Scientist: The surface in question is one patch of a small, strand-rich protein. Phe17, Phe19, Phe32 and His34 lie on its strands, Glu13, Lys14, Lys15, His60 and Ser61 on nearby loops, and Ala35 and Ser36 on a short helix. The target is a cold shock protein of the CspA family, from Aerococcus, and the binder is an antibody Fv.
Target sequence: MRQYYGIVDSYDEKKGFGFISLPDFPFEEDVFVHASAIQATGQEALIPEQAVRFSIVEGHSGPQAVNVQNDD
Starting binder, heavy then light chain: VH: QVQLQQSGAEVKKPGSSVKVSCKASGGTFSDATISWVRQAPGQGLEWMGGIIIEYDFTNYAQKFQGRVTITADESTSTAYMELSSLRSEDTAVYYCAQLEEDSLALAYWGKGTLVTVSS VL: SYVLTQPPSASGTPGQRVAISCSGSNSNLGKKDVHWYQQLPGAAPKLLIYSNNERPSGVPDRFSGSNSGTSASLAISRLQSEDEADYYCAADDKSQGAAVFGGGTKVTVL

Predicted starting complex, target first:
């Protein structure tokens, strides 16, 4: 799958979802991310401003992030 | 206070599908997360899946992946669960439940819909 | 797949304290919020305890919950005949995106 570079814009730890911005595509909408897409071992949440790599699948209501990993 | 009204009991043949409805009132449906939980006769509670309505995000238990579809219609404040390729083991009471706003607890429950699968 | 294990039964006489354990399939239960549900005979489940130890409005204070990090517990103090029911623990594993129930504990009031 194609990988994208993203920056976590927001993440609600209690509800387990948030949004990832695409700095390389500044006119594209932010990508929805659910906690189930986080692939990093031992990490159950994302942090605003965190750099990530991920893939996008088209959900019924728009793009959704999958295989989200730290970009370190 | 949120109330969940479920559709009535159904009798189905093996190999068919069932679609159970769950109409919510007393809250803001677009902000809701709805889960579906079933209980076979004499057995425990089994989470099937859920939907975050605002984002139309669904997640299903692995056991039901490929057979279950959860949807919502915001115009009628109604969630649906459809289970296909029914077997006798799918005979159960099917509950919808709504998560509490600030936790993942299932705070509001429907009364359940009995689905009986028999030849 | 994450599994929650409960004893299948527990019993007590009126006025006693009964405790029900809920153990996860690994030692990280403390990273999860645990919820408890009561199911009276013939009824839908009802939220009894949420977020480990919080009581919804209308739940008597003789019901209490805890999460030690390796197991969670529901305690029923001053047991009453109407407490005879099935009790389920539940947890959401946000990293897996799933919700899971324990197998349930039948509480009998002798």
């Amino acid at each position: 799958m194609r990988q994208y570079y993203g920056i976590v814009d927001s993440y609600d730890e209690k509800k387990g979802f948030g949004f990832i911005s695409l700095p390389d595509f500044p006119f594209e909408e932010d990508v929805f991310v659910h906690a189930s897409a986080i692939q990093a071992t031992g990490q159950e949440a994302l942090i605003p401003e965190q750099a990530v790599r991920f893939s996008i699948v088209e959900g019924h209501s728009g793009p959704q992030a999958v295989n989200v990993q730290n970009d370190d | 206070q949120v109330q969940l009204q479920q559709s009535g009991a159904e009798v189905k043949k093996p190999g068919s599908s069932v679609k159970v409805s769950c109409k919510a009132s007393g809250g803001t449906f677009s902000d809701a997360t709805i889960s579906w939980v079933r209980q076979a006769p004499g057995q425990g509670l089994e989470w099937m899946g859920g939907i975050i309505i605002e984002y139309d995000f669904t997640n299903y238990a692995q056991k039901f992946q490929g057979r279950v579809t959860i949807t919502a219609d915001e115009s009628t404040s109604t969630a649906y669960m459809e289970l296909s390729s029914l077997r006798s083991e799918d005979t159960a009471v099917y509950y919808c439940a709504q998560l509490e706003e600030d936790s993942l607890a299932l705070a509001y429950w429907g009364k359940g819909t009995l689905v009986t699968v028999s030849s | 797949s994450y599994v929650l294990t409960q004893p299948p039964s527990a019993s007590g006489t009126p006025g006693q304290r009964v405790a029900i354990s809920c153990s996860g399939s690994n030692s990280n239960l403390g990273k999860k919020d645990v919820h408890w549900y009561q199911q009276l005979p013939g009824a839908a489940p009802k939220l009894l305890i949420y977020s480990n130890n919080e009581r919804p409005s209308g739940v008597p204070d003789r019901f209490s919950g805890s999460n030690s990090g390796t197991s969670a517990s529901l305690a029923i103090s001053r047991l009453q005949s109407e407490d005879e029911a099935d009790y389920y623990c539940a947890a959401d594993d946000k990293s897996q995106g799933a919700a899971v129930f324990g197998g349930g504990t039948k509480v009998t009031v002798l």

Colleague: Residues are numbered straight along each chain, not by an antibody scheme, and H: and L: mark the binder's chains. Structures and rankings alike are computed estimates of interface quality, and no experiment stands behind them. In the starting model, CDR-H2 covers the aromatic patch: H:Ile52 sits against Phe17, H:Tyr55 against Phe17, Phe19 and Phe32, and H:Phe57 against Phe32, His34 and Gln64. H:Asp56 hydrogen-bonds to Ser61, and the backbones of L:Lys94 and Ser36 pair up.

Scientist: Start with CDR-H3. How would you rate glutamate in place of H:Asp102?

Colleague: Neutral, most likely; the prediction puts it level with the parent sequence, which stays as it is. H:Asp102 only grazes Lys14, and the glutamate makes no lasting contact. The mutation keeps the negative charge and adds a little length, so a small effect is unsurprising.

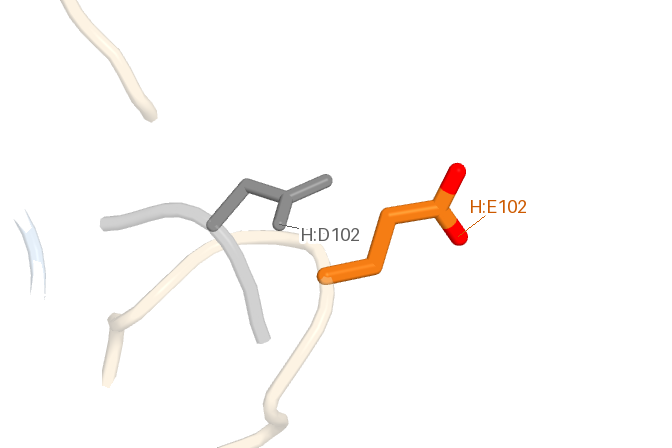
Glutamate in place of H:Asp102, with the old side chain in gray and the new one in orange; no target residue, which would be blue, is close enough to be drawn. Only one of the repeated predictions is pictured each time, with dashes for its possible hydrogen bonds; some don't hold up in repeat predictions, and the text doesn't count them.

Scientist: Now a double variant in CDR-H2: valine in place of H:Ile52 and arginine in place of H:Phe57. Does it gain or lose affinity?

Colleague: It is predicted to lose affinity, so neither mutation is kept. The parent sequence has H:Ile52 on Phe17 and H:Phe57 on Phe32, His34 and Gln64. With both changed, the model no longer settles on a reliable placement, so there are no new contacts to read. Swapping an aromatic ring for a charged chain on an aromatic patch is a plausible cause, but the pair doesn't show which mutation does the damage.

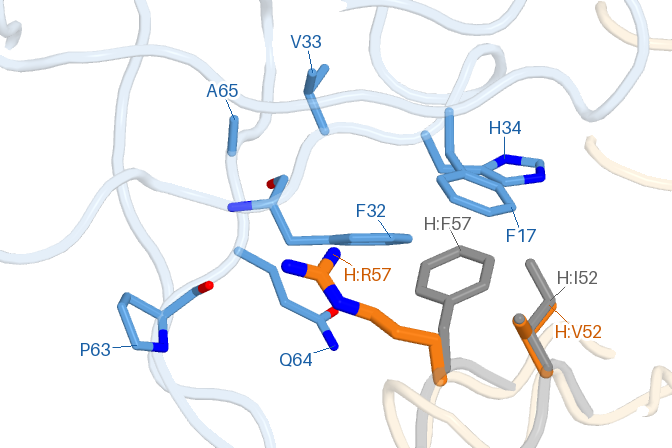
Arginine in place of H:Phe57 and valine in place of H:Ile52, laid onto the earlier design's pose, near Phe17, Phe32, Val33, His34, Pro63, Gln64 and Ala65.

Scientist: Take H:Ile52 alone, then, with aspartate in its place. Stronger or weaker binder?

Colleague: Weaker, by prediction, and the parent sequence stands. The isoleucine's contact with Phe17 has no dependable replacement, because the variant's placement is uncertain. The likely reason is polarity: a charged carboxylate is a poor partner for a phenylalanine ring.

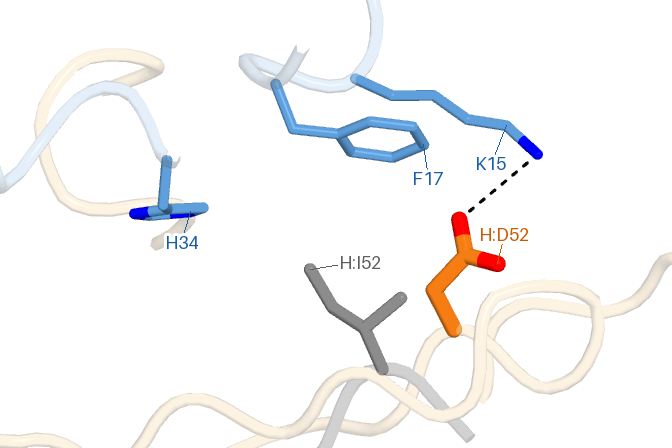
Aspartate in place of H:Ile52, near Lys15, Phe17 and His34.

Scientist: And proline in place of H:Ile52, which brings no charge. How does that fare?

Colleague: Worse than the parent sequence, according to the prediction, so isoleucine remains. Again the model finds no trustworthy arrangement to replace the packing on Phe17. Proline is nonpolar, so avoiding charge seems not to be enough here. Its smaller, rigid ring may simply not fill the isoleucine's place.

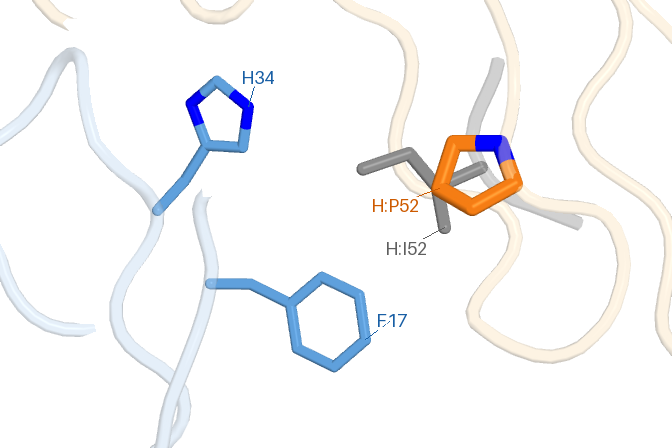
Proline in place of H:Ile52, near Phe17 and His34.

Scientist: Over to CDR-L3. Does arginine in place of L:Ser95 let the binder engage the target more strongly?

Colleague: Yes, more strongly, the model predicts, and the arginine joins the parent sequence. The serine has no lasting contact. The arginine's side chain hydrogen-bonds to the backbone of Ile38 and lies against Ala40, while its own backbone pairs with that of Ser36. A longer side chain probably reaches target surface that serine cannot.

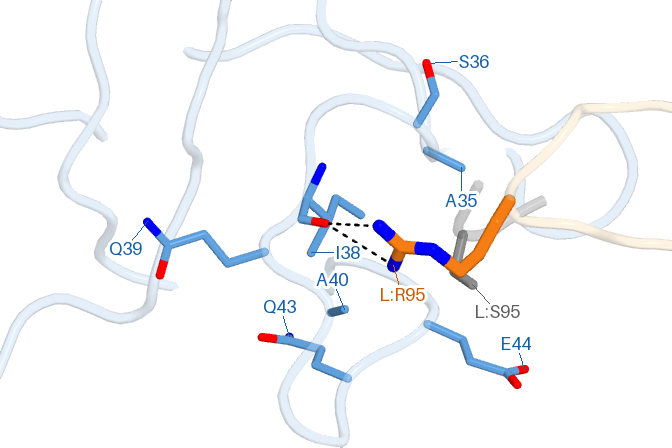
Arginine in place of L:Ser95, near Ala35, Ser36, Ile38, Gln39, Ala40, Gln43 and Glu44.

Scientist: With that arginine in place, consider two mutations together: aspartate in place of H:Leu99 in CDR-H3, and leucine in place of L:Lys94 in CDR-L3. Is affinity gained or lost?

Colleague: Gained, on the prediction, and both mutations are carried forward. H:Leu99 has no steady partner, whereas H:Asp99 forms a salt bridge with Lys15. L:Lys94 only brushes Glu13 and Ala35, whereas L:Leu94 rests on Gly16. The backbones of H:Glu100 and H:Ser103 now hydrogen-bond to Lys15 too, and H:Asp56 lies against His60. Opposite charges meeting at Lys15 offer a likely reason, though the two mutations arrive together and can't be ranked separately.

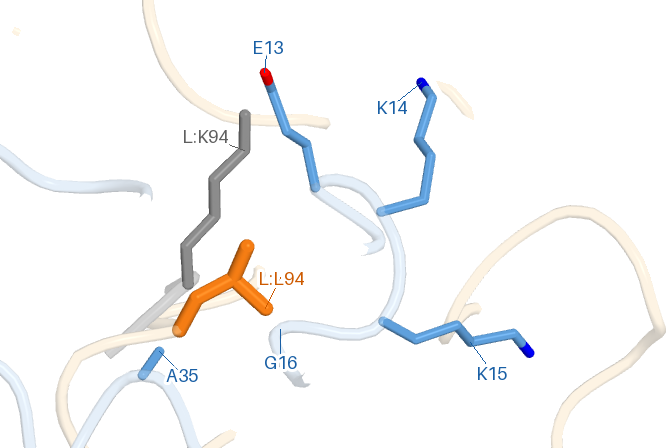
Leucine in place of L:Lys94, near Glu13, Lys14, Lys15, Gly16 and Ala35.

Scientist: Next pair: leucine in place of H:Phe57 in CDR-H2 and serine in place of L:Gly97 in CDR-L3. How do you rate it?

Colleague: Harmful, most likely, and by a large margin; the parent sequence is unchanged. H:Phe57 covers Phe32, His34 and Gln64, while L:Gly97 makes only slight contact with His34. The variant has no reliable modelled placement. Leucine is greasy but lacks an aromatic ring, which may matter on this patch, though the glycine mutation could share the blame.

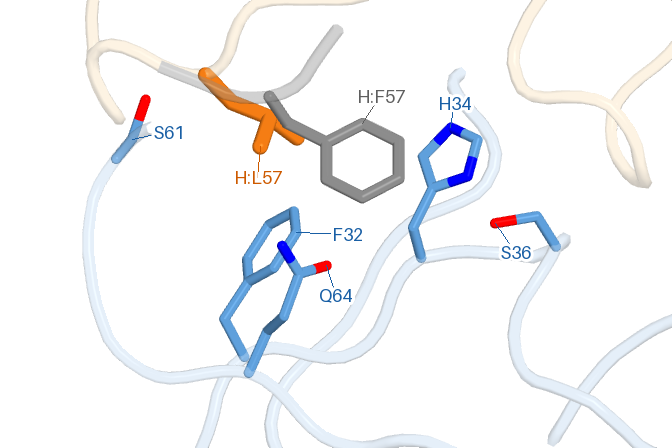
Leucine in place of H:Phe57, near Phe32, His34, Ser36, Ser61 and Gln64.

Scientist: What about alanine in place of H:Asp99? Does that gain or lose affinity against the parent sequence?

Colleague: It loses affinity in the prediction, so the aspartate stays. The salt bridge with Lys15 disappears, as do the backbone hydrogen bonds from H:Glu100 and H:Ser103 to that lysine. One from the backbone of H:Glu101 appears instead. This is a single mutation, so it supports the idea that a negative charge at H:99 is useful opposite Lys15.

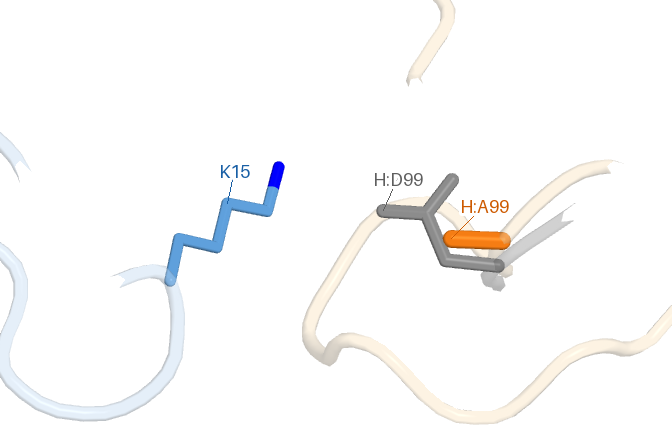
Alanine in place of H:Asp99, near Lys15.

Scientist: Another pair: valine in place of H:Ile53 in CDR-H2, and serine back in place of L:Arg95. Stronger or weaker?

Colleague: Stronger, as predicted, and both mutations enter the parent sequence. The contacts don't explain it. Neither isoleucine nor valine at H:53 has a lasting partner. L:Arg95 lies on Ala40 and hydrogen-bonds to the backbone of Gln43, while the serine merely skims Ala35 and Ser36. Contacts are given up, yet the ranking improves, and the pair hides which mutation is responsible.

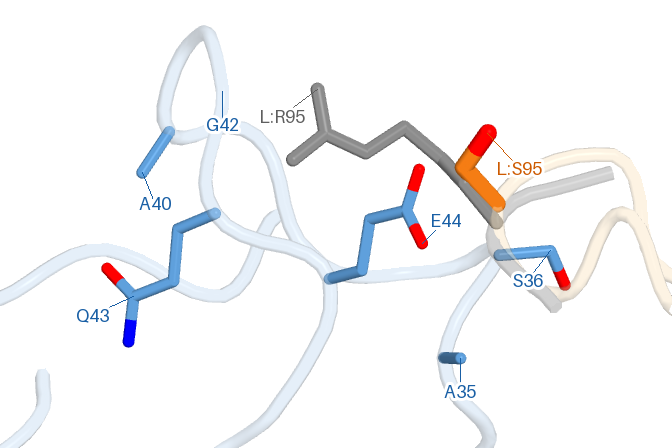
Serine in place of L:Arg95, near Ala35, Ser36, Ala40, Gly42, Gln43 and Glu44.

Scientist: In CDR-L1, how does tyrosine in place of L:Lys32 fare?

Colleague: Better than the parent sequence, by prediction, so the tyrosine is kept. Neither side chain has a steady contact with the target, so the interface offers no direct reason for the gain.

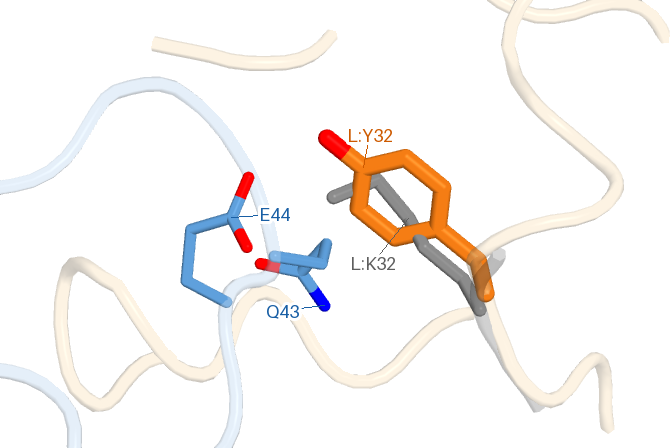
Tyrosine in place of L:Lys32, near Gln43 and Glu44.

Scientist: Now arginine in place of L:Ser95 again, this time with proline in place of L:Ala99, also in CDR-L3. Does the binder engage more strongly?

Colleague: No, less strongly, the prediction says, and neither mutation is kept. The arginine looks busy: a salt bridge with Glu44, packing on Ala40 and Glu44, and hydrogen bonds to the backbone of Ala40 and Gly42. Position L:99 has no steady contact before or after. But L:Leu94 loses its place on Gly16, a possible cost of the rearrangement.

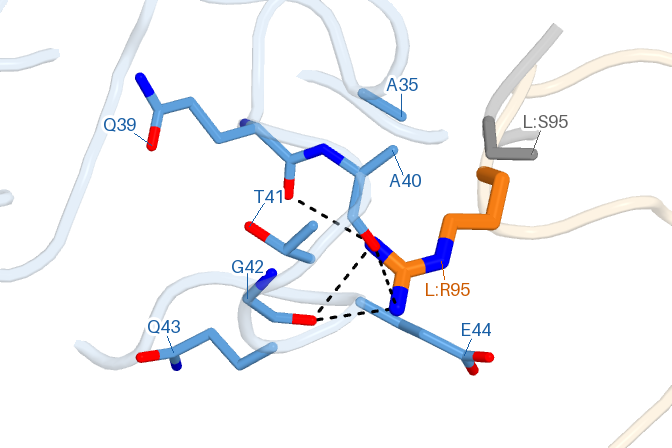
Arginine in place of L:Ser95, near Ala35, Gln39, Ala40, Thr41, Gly42, Gln43 and Glu44.

Scientist: And arginine in place of L:Ser95 with nothing else changed?

Colleague: This variant also loses affinity, on the prediction, and serine stays. The arginine packs on Ala40 and hydrogen-bonds to the backbone of Ile38, Gln39 and Gln43, where serine hardly makes contact. More contacts do not bring a better ranking. The same mutation helps in the starting background, so its value seems to depend on the rest of the interface.

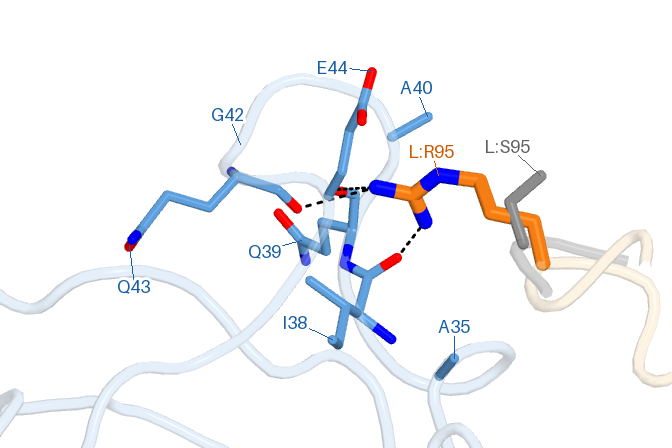
Arginine in place of L:Ser95, near Ala35, Ile38, Gln39, Ala40, Gly42, Gln43 and Glu44.

Scientist: Suppose that arginine in place of L:Ser95 comes with aspartate in place of L:Asn52 in CDR-L2. Your rating?

Colleague: Harmful, most likely; the parent sequence holds. Position L:52 has no lasting contact with either residue. The arginine again packs on Ala40 and bonds to the backbone of Ile38 and Gln43. The result matches the arginine's loss on its own, and nothing suggests that the aspartate rescues it.

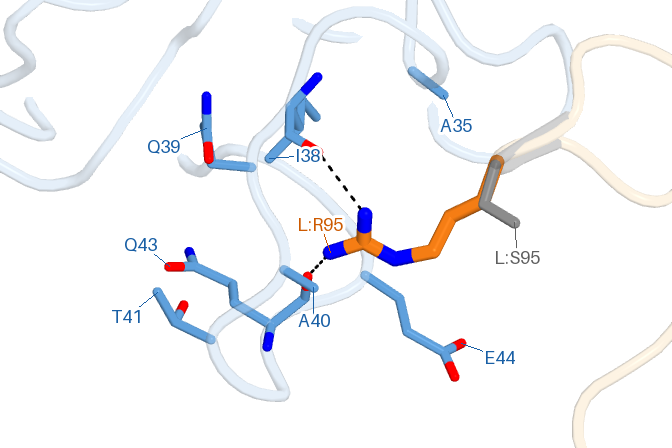
Arginine in place of L:Ser95, near Ala35, Ile38, Gln39, Ala40, Thr41, Gln43 and Glu44.

Scientist: Back to the heavy chain: leucine in place of H:Ile52 and glycine in place of H:Ser103. Gain or loss?

Colleague: A large predicted loss of affinity, so both are dropped. The parent sequence has H:Ile52 on Phe17 and the backbone of H:Ser103 hydrogen-bonded to Lys15; the variant gives no dependable placement. Leucine is as greasy as isoleucine but shaped differently, and glycine may loosen the loop. Either could contribute.

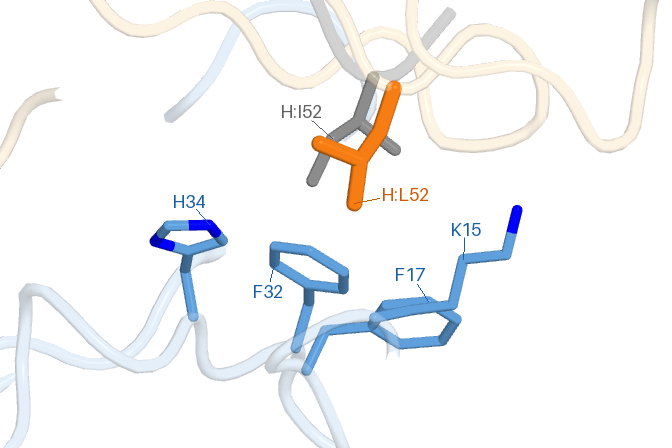
Leucine in place of H:Ile52, near Lys15, Phe17, Phe32 and His34.

Scientist: Lysine in place of H:Ser103, with phenylalanine in place of L:Leu94. A stronger or weaker binder?

Colleague: Much weaker, by prediction, and the parent sequence is untouched. L:Phe94 keeps Gly16 and adds His34 and Ala35, H:Asp56 hydrogen-bonds to His60, and H:Leu104 packs on Lys14. Against that, H:Ser103's backbone bond to Lys15 goes, along with H:Asp99's salt bridge, H:Glu100's backbone bond and L:Asp33's packing on Lys14. A new positive charge near two target lysines is a plausible culprit, but the mutations are not separated.

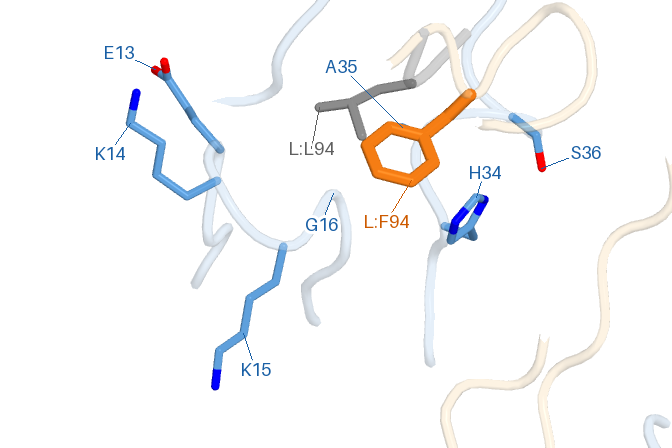
Phenylalanine in place of L:Leu94, near Glu13, Lys14, Lys15, Gly16, His34, Ala35 and Ser36.

Scientist: Last pair: proline in place of L:Ser51 in CDR-L2 and arginine in place of L:Leu94. How does it fare?

Colleague: Far worse than the parent sequence, the model predicts, so neither is adopted. L:Arg94 hydrogen-bonds to the backbone of Glu13 and packs on Ala35, but the leucine's contact with Gly16 is gone. L:Ser51's faint touch on Lys14 goes too, and L:Asp33 loses both its packing and its salt bridge with Lys14. Arginine's positive charge may sit badly beside the lysines, though the proline could also contribute.

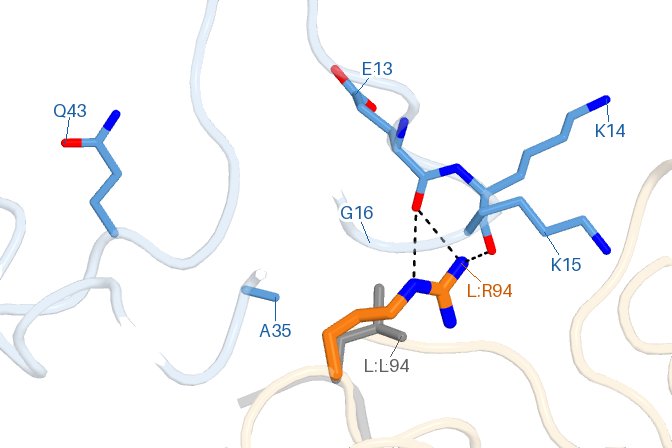
Arginine in place of L:Leu94, near Glu13, Lys14, Lys15, Gly16, Ala35 and Gln43.

Scientist: So which design ends up on top?

Colleague: The parent sequence from those last comparisons, predicted to be far better than the start. It carries H:Asp99, H:Val53, L:Leu94 and L:Tyr32, with serine at L:95 as at the outset.
Best design, heavy then light chain: VH: QVQLQQSGAEVKKPGSSVKVSCKASGGTFSDATISWVRQAPGQGLEWMGGIIVEYDFTNYAQKFQGRVTITADESTSTAYMELSSLRSEDTAVYYCAQDEEDSLALAYWGKGTLVTVSS VL: SYVLTQPPSASGTPGQRVAISCSGSNSNLGKYDVHWYQQLPGAAPKLLIYSNNERPSGVPDRFSGSNSGTSASLAISRLQSEDEADYYCAADDLSQGAAVFGGGTKVTVL

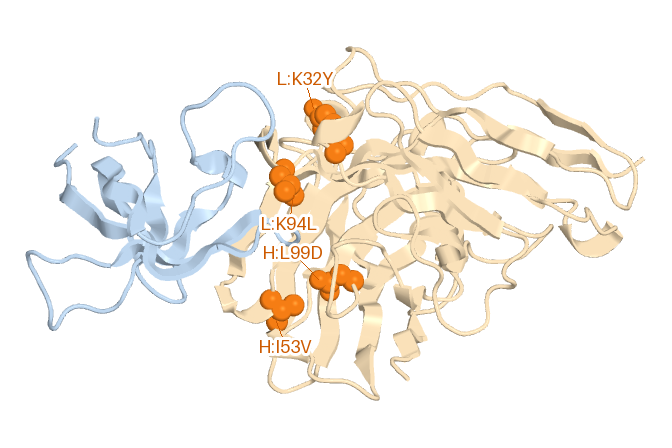
The whole final complex, with the target in pale blue, the binder in pale orange, and the side chains that differ from the start as orange spheres.

Scientist: What does this target want from a binder?

Colleague: The predictions favor a greasy, partly aromatic CDR-H2 flanked by negative charge. At H:52, keep isoleucine against Phe17: aspartate and proline each lose alone, while valine and leucine lose only in pairs, so their own effects stay open. At H:57, phenylalanine suits Phe32 and His34; arginine and leucine both lose there, but always with a partner mutation. H:Tyr55, which spans Phe17, Phe19 and Phe32, is never varied, so keeping it is only sensible caution.

Around Lys14 and Lys15, acidic residues look right. H:Asp99 has the clearest support, since alanine alone is worse, and L:Asp33 pairs with Lys14 in the best model. H:Ser103 is best left alone, because glycine and lysine both appear in poor pairs. At L:94, leucine on Gly16 belongs to a favorable pair, while phenylalanine and arginine belong to very poor ones. Avoid adding positive charge beside those lysines, though that advice rests on combined mutations.

Finally, don't just count contacts. Arginine at L:95 helps early and hurts later despite its many bonds, while tyrosine at L:32 helps without touching the target steadily.